# Editing a minibinder against ADP-ribosylation factor-like protein 14

The target is vertebrate ADP-ribosylation factor-like protein 14.

Target sequence: MGKVFSKAFGNKEIRILMLGLDNAGKTTILYKLKSGKGVATKSTVPTVGFNVETVSYKSASFSVWDVGGQHKIRSLWRHYYTGTQAIVFVVDCGDRDRVDEARQELSSLLSDSEMRGVSLLVLANKQDAPEAMRPAELQEALGLPRPGEGDSRRWLVQPSCAIMGHGLYEGLVWLADNYQPRPSNVYG

Starting binder sequence: QKRKVTRSELAKIHDPAIASVYKEVNEEFPDASDDEKVDIMDRRITEKLKENKRLMRENGYEVQ

Modelled complex:
């Protein structure tokens, strides 16, 4: 039994929790990230659940947990917080009517003690939509702190259009450079 | 001497347990509402994650 526990702890994958409201584009993002490897996988998640995929890019391997975003399901998000090294929060930037809802959920998850210091990538998705919120506008609408304020969480708002595959790999590059845990001197 | 478990290592033990609860609840209660399934899942996952930590401590690991 001790040898089994030792084997379980040898993986170097970066654990990413992908969250966001329903219809933000999370499933499309996951599909596009997987298709970059030339392999498409079907979801095995039942009606209430999640999708998990391993995504490799350059020298990094990412375990991406796509958790359901419907209002009732959000109470289950907290079970995935332990060991998360980065959050990818996906926003439909064409749907201004729901940005305050997204802000409330982001604020709630970031306030959890398990999320302290965990790096945040916001995908400002659906940039092809008419009048889509631009990254600076979204940052303000979500209430993201200025760099150096508060606990100094590392964050980036990355514009994306998942259906076109734009902006996704730029986000992964940022995550590979910014995930937690990291040496304490990474933050200034 | 106790070996400290990293948060990443703990997640690798937790993740299969979470997945198994999702599968079990959907198979056991296929006709339950989403609200009912979520409540059952929340309780069972909470209990399984506590049990994971307990078993690790019994096997000489320090778990935060």
């Amino acid at each position: 039994m001790g040898k089994v526990f030792s084997k379980a702890f040898g993986n170097k994958e970066i654990r990413i929790l992908m969250l966001g409201l329903d219809n933000a584009g999370k499933t499309t993002i996951l599909y596009k990230l997987k298709s970059g490897k030339g392999v498409a996988t079907k979801s095995t998640v039942p009606t209430v659940g999640f999708n998990v995929e391993t995504v490799s890019y350059k020298s990094a391997s990412f375990s991406v947990w796509d958790v359901g975003g419907q209002h009732k399901i959000r109470s289950l998000w907290r079970h995935y917080y332990t060991g998360t090294q980065a959050i990818v929060f996906v926003v439909d930037c064409g749907d201004r009517d729901r940005v305050d809802e997204a802000r409330q959920e982001l604020s709630s998850l970031l306030s959890d003690s398990e999320m302290r210091g965990v790096s945040l990538l916001v995908l400002a998705n659906k940039q092809d939509a008419p009048e889509a919120m631009r990254p600076a506008e979204l940052q303000e609408a979500l209430g993201l702190p200025r760099p150096g304020e508060g606990d100094s969480r590392r964050w980036l708002v990355q514009p994306s259009c998942a259906i076109m595959g734009h902006g996704l790999y730029e986000g992964l590059v940022w995550l590979a450079d910014n995930y937690q845990p990291r040496p304490s001197n990474v933050y200034g | 001497q106790k070996r400290k478990v990293t948060r990443s290592e703990l997640a690798k033990i937790h993740d299969p347990a979470i997945a198994s609860v999702y599968k079990e609840v959907n198979e056991e209660f296929p006709d339950a509402s989403d609200d009912e399934k979520v409540d059952i899942m929340d309780r069972r996952i909470t209990e399984k994650l506590k049990e994971n930590k307990r078993l690790m401590r019994e096997n000489g690991y320090e778990v935060q």

Nothing was measured in a lab: every structure and every outcome here is a computed prediction.

## 1. M41I

M41, in the binder's second helix, lay against target V48 and L76. The M41I mutant ranked higher and became the parent sequence. I41 kept only the contact with L76, so the gain did not come from touching more of the target. A stiffer, branched side chain may fit beside that leucine better than flexible methionine.

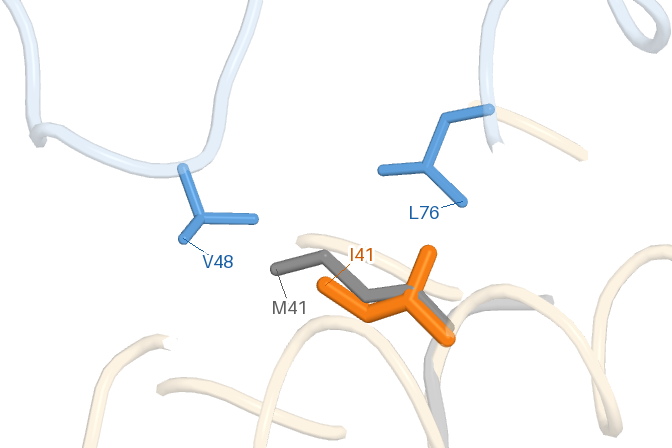
M41I beside target V48 and L76, with the old side chain in gray, the new one in orange and target residues in blue. In every panel, a dashed line is a polar contact in that particular model; some don't hold up in repeat predictions, and the text doesn't count them.

## 2. D15L/V38L/I45S

In the binder's first helix, D15 formed a salt bridge with target R15 and rested against W65. In the second, V38 touched target V48 and L76, and I45 touched H79. This mutant was predicted to bind far more weakly and was discarded. It could not be placed reliably on the target. Losing a charge pair, crowding a hydrophobic patch or uncovering H79 could each be responsible.

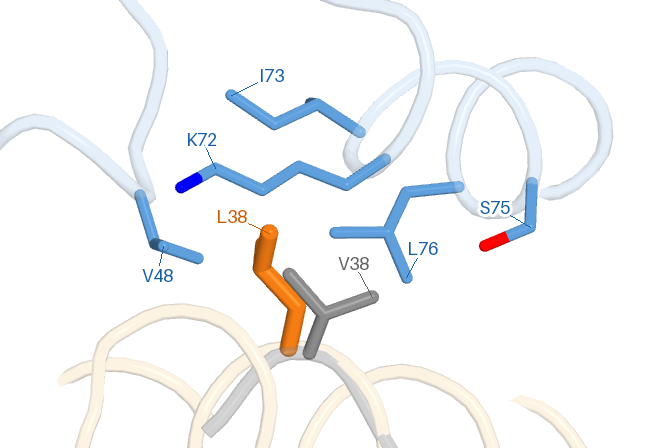
V38L, overlaid on the earlier design's pose, with target V48, K72, I73, S75 and L76.

## 3. H14F

Binder H14, in the first helix, leaned on target T82. With phenylalanine there, the design ranked lower, and the edit was dropped. F14 still met T82, and binder R7 even gained a contact with target G83 and a hydrogen bond to the E114 backbone. The contacts do not explain the decline, though a polar ring may better suit a neighboring threonine.

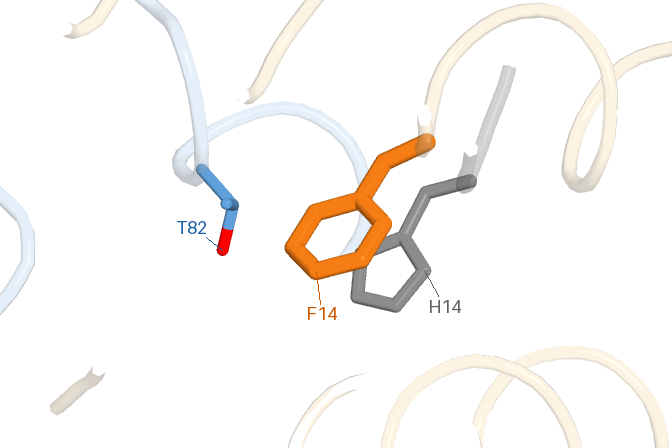
H14F next to target T82.

## 4. I41A

Binder I41 sat against target L76. Trimming it to alanine was predicted to weaken binding greatly, so isoleucine stayed. A41 only grazed L76, and binder V38 lost touch with target V48. New contacts from binder R7, A19 and Y22 did not compensate. Taken with M41I, this suggests that position 41 needs enough hydrophobic bulk to cover L76, with shape mattering too.

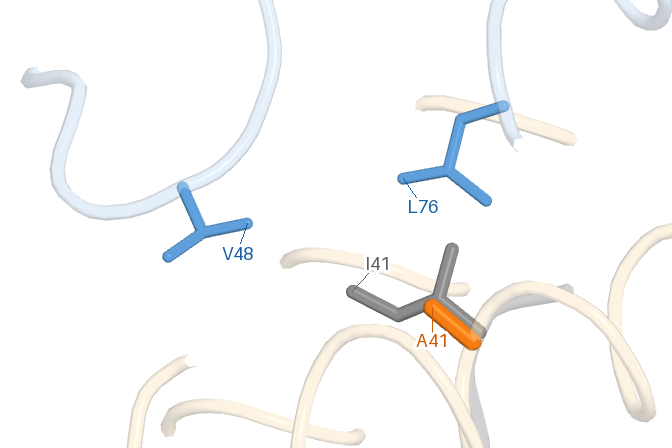
I41A with target V48 and L76.

## 5. A11Q

The methyl group of binder A11, in the first helix, touched target T82. The glutamine mutant came out far behind in the prediction and was set aside. Q11 reached target R15 and G83 instead of T82, and the hydrogen bond from binder T46 to target R78 disappeared. A small side chain probably lets this helix sit close to the target's loop, whereas a longer, polar one is hard to accommodate.

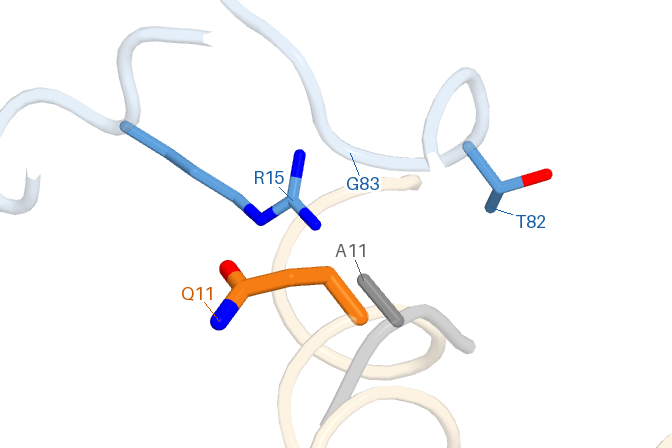
A11Q among target R15, T82 and G83.

## 6. I18P

Binder I18 extended from the first helix to target H79 and Y80. I18P ranked far lower and was not kept. No trustworthy binding arrangement emerged. Proline lacks the backbone amide hydrogen that a helix relies on, so it may have distorted the helix as well as shortening the reach toward those rings.

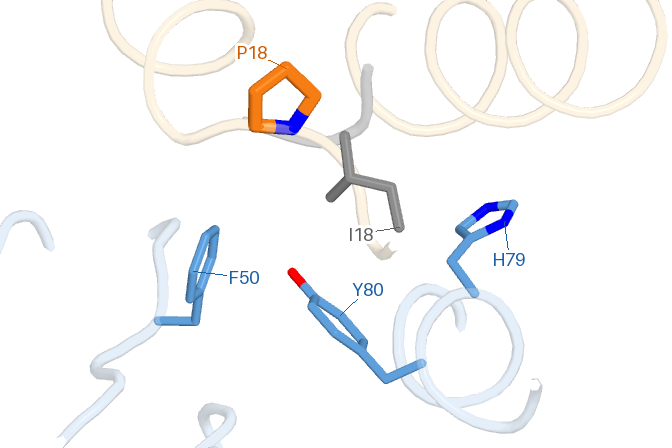
I18P, overlaid on the earlier design's pose, with target F50, H79 and Y80.

## 7. K12H

Binder K12, also in the first helix, touched N11 near the target's N-terminus. Histidine left predicted binding about the same, and the parent sequence was retained. H12 contacted target A8 and hydrogen-bonded to N11, while binder R3 and Y61 met target F9 and Y22 met L76. The bond from binder T46 to target R78 was lost. The N-terminal segment may be too mobile to reward extra contacts.

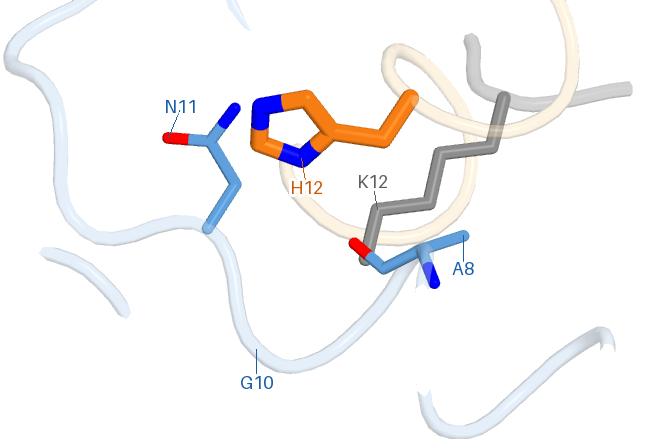
K12H near target A8, G10 and N11.

## 8. K12Y/D15E/D42N

Binder K12 touched target N11, and binder D15 paired with target R15 beside W65. Binder D42, in the second helix, lay against target L76, formed a salt bridge with R78 and hydrogen-bonded to H79. The mutant was predicted to bind much worse and was rejected. Its position on the target was too uncertain to read contacts from. D42N removes a charge facing R78, and D15E lengthens the side chain facing R15. Either could disturb a salt bridge, but neither can be separated from the other or from K12Y.

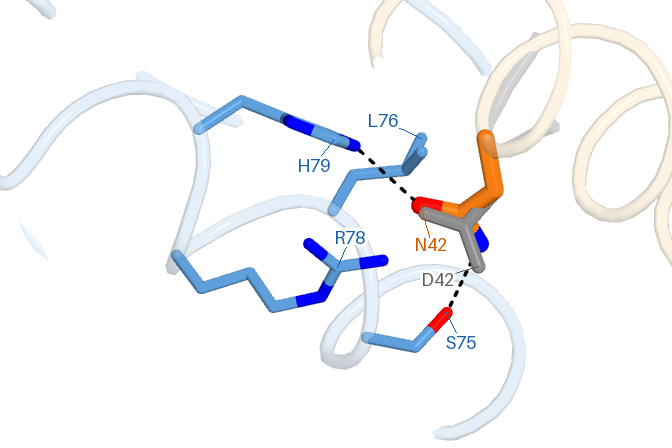
D42N with target S75, L76, R78 and H79.

## 9. I18N

In the parent sequence, binder I18 still rested on target H79 and Y80. Asparagine put the design far behind in the prediction, and isoleucine remained. N18 made only glancing contact with both rings, and binder T46 lost its hydrogen bond to target R78. As with proline, the side chain was probably too short to cover this aromatic surface.

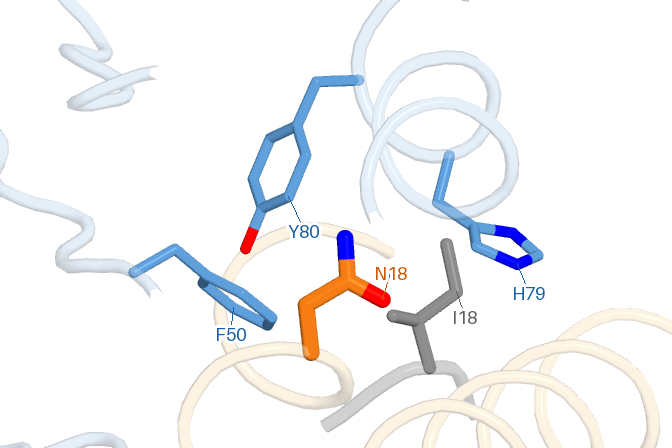
I18N facing target F50, H79 and Y80.

## 10. D34I

Binder D34, near the start of the second helix, touched target T47 and V48. The mutant ranked about level with the parent sequence and was not adopted. I34 met target K72 instead. Small rearrangements elsewhere added contacts for binder K12 and Y22 and again removed the bond from binder T46 to target R78. Such a change in chemistry with so little effect suggests a tolerant position at the rim.

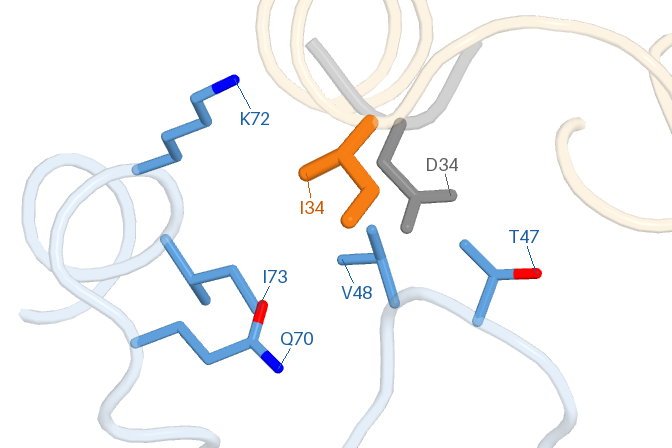
D34I with target T47, V48, Q70, K72 and I73.

## 11. L49E

Binder L49, farther along the second helix, just brushed target H79. Glutamate made no clear difference to predicted binding, so it was not carried forward. E49 hydrogen-bonded to H79, but the binder shifted. Its R7 traded a salt bridge with target E114 for contacts with G83, T84 and Q85, and its T46 let go of target R78. The gains and losses may have canceled.

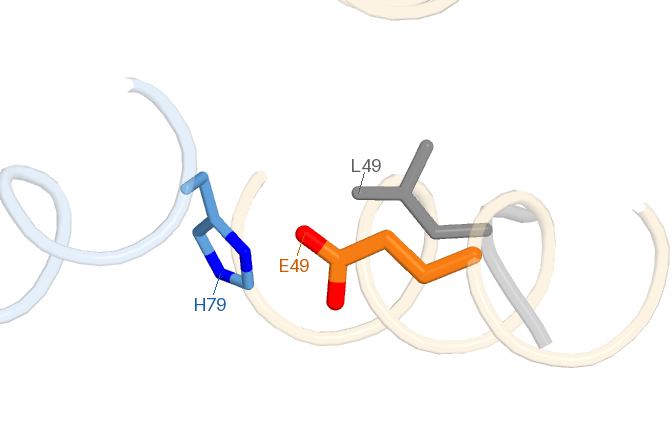
L49E beside target H79.

## 12. L49F

The same binder leucine, with its faint contact to target H79, was changed to phenylalanine. This mutant was predicted to bind more tightly and became the parent sequence. F49 settled against H79, and binder I18 gained a contact with target F50. A broad, flat ring probably covers the histidine better than either leucine or glutamate.

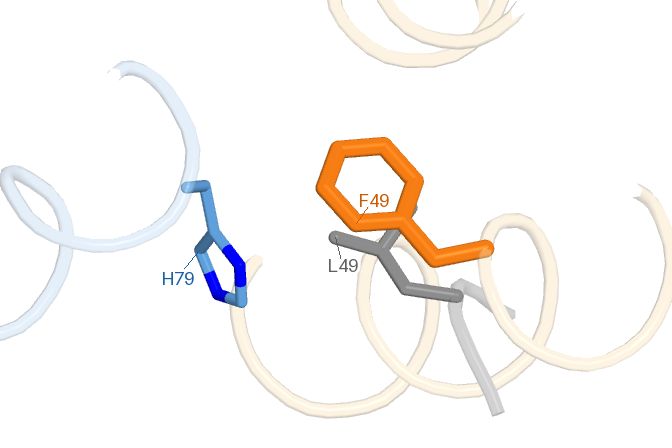
L49F beside target H79.

## 13. K4I/I18R/P30A

Binder K4 and P30 lay in loops without lasting target contacts, while I18 now touched target F50 and Y80. The mutant came out ahead in the prediction, and all three edits entered the parent sequence. I4 and A30 also made no consistent contact. R18 lay along Y80 and hydrogen-bonded to the backbone of target H79, despite bringing its positive charge near target R15.

Unlike proline or asparagine, arginine has a long stem that can cover a ring while its tip reaches a backbone carbonyl. That makes I18R a plausible contributor, but it was never tested alone, and the loop edits could have acted through the binder's fold.

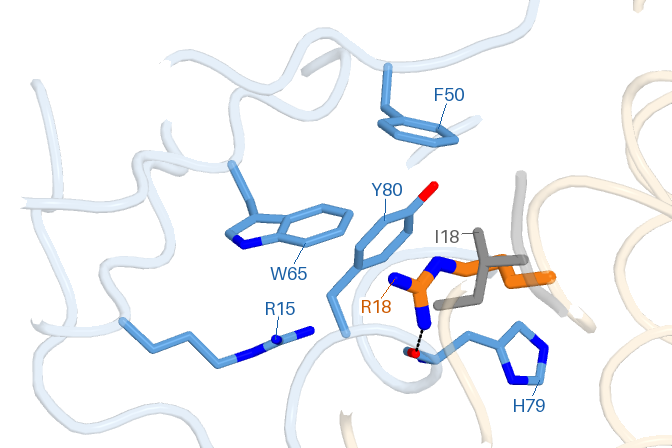
I18R with target R15, F50, W65, H79 and Y80.

## 14. D15G

Binder D15 still held its salt bridge with target R15 and its contact with W65. Glycine was predicted to weaken binding sharply, and aspartate was kept. G15 had no persistent target contact, and the binder moved. This single edit supports D15 as an anchor and fits the poor showing of the combinations containing D15L and D15E. Glycine may also have loosened the helix and left the positive charges of binder R18 and target R15 unbalanced.

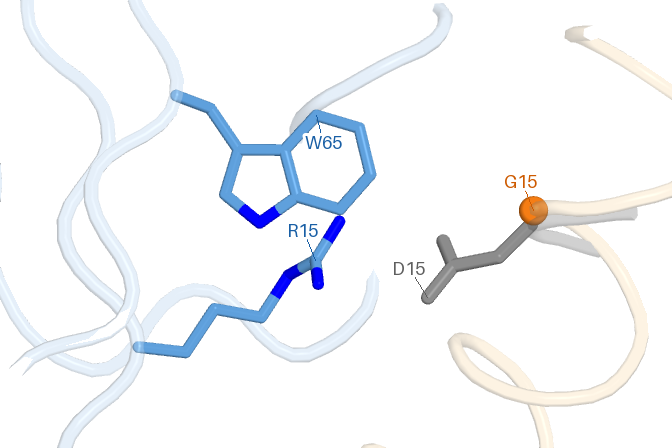
D15G with target R15 and W65.

## 15. I4V

Binder I4 sat in the N-terminal loop with no regular partner on the target. With valine, the ranking was essentially unchanged, and the parent sequence stood. V4 found no regular partner either, as might be expected of a conservative edit outside the interface.

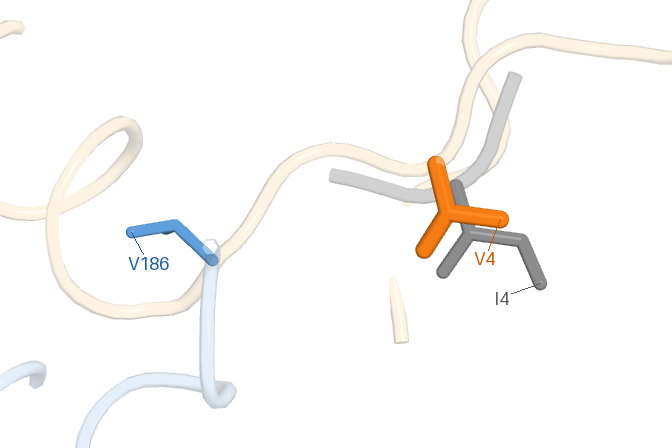
I4V shown with target V186.

## The best design and what the target favors

The best design carried K4I/I18R/P30A/M41I/L49F. It ranked far higher than the start, and its interface was predicted with confidence.

Final binder sequence: QKRIVTRSELAKIHDPARASVYKEVNEEFADASDDEKVDIIDRRITEKFKENKRLMRENGYEVQ

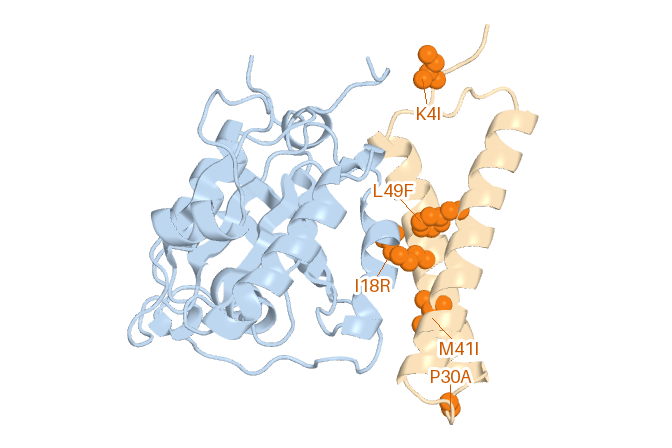
The final complex, with the target in pale blue, the binder in pale orange and side chains that differ from the start as orange spheres.

The predictions favored a hydrophobic center flanked by charge pairs. On the binder's second helix, they preferred branched isoleucine at 41 against target L76 and an aromatic ring at 49 against H79. On the first, they favored small alanine at 11 by target T82, histidine over phenylalanine at 14, and aspartate at 15 opposite target R15. Position 18 suited a side chain that reaches target Y80: isoleucine, or arginine in the combination tested.

Other modeled contacts were never tested singly. Binder Y22 covered target V48, G49 and F50 and hydrogen-bonded to Y80, while binder V38 and I45 covered target L76 and H79, respectively. Binder D42 and R7 formed salt bridges with target R78 and E114.

The predictions argue against shrinking position 41, putting glutamine at 11, placing proline or asparagine at 18, or giving up D15. Positions 4, 12 and 34 tolerated some substitutions, but extra contacts, even hydrogen bonds, did not by themselves improve predicted binding.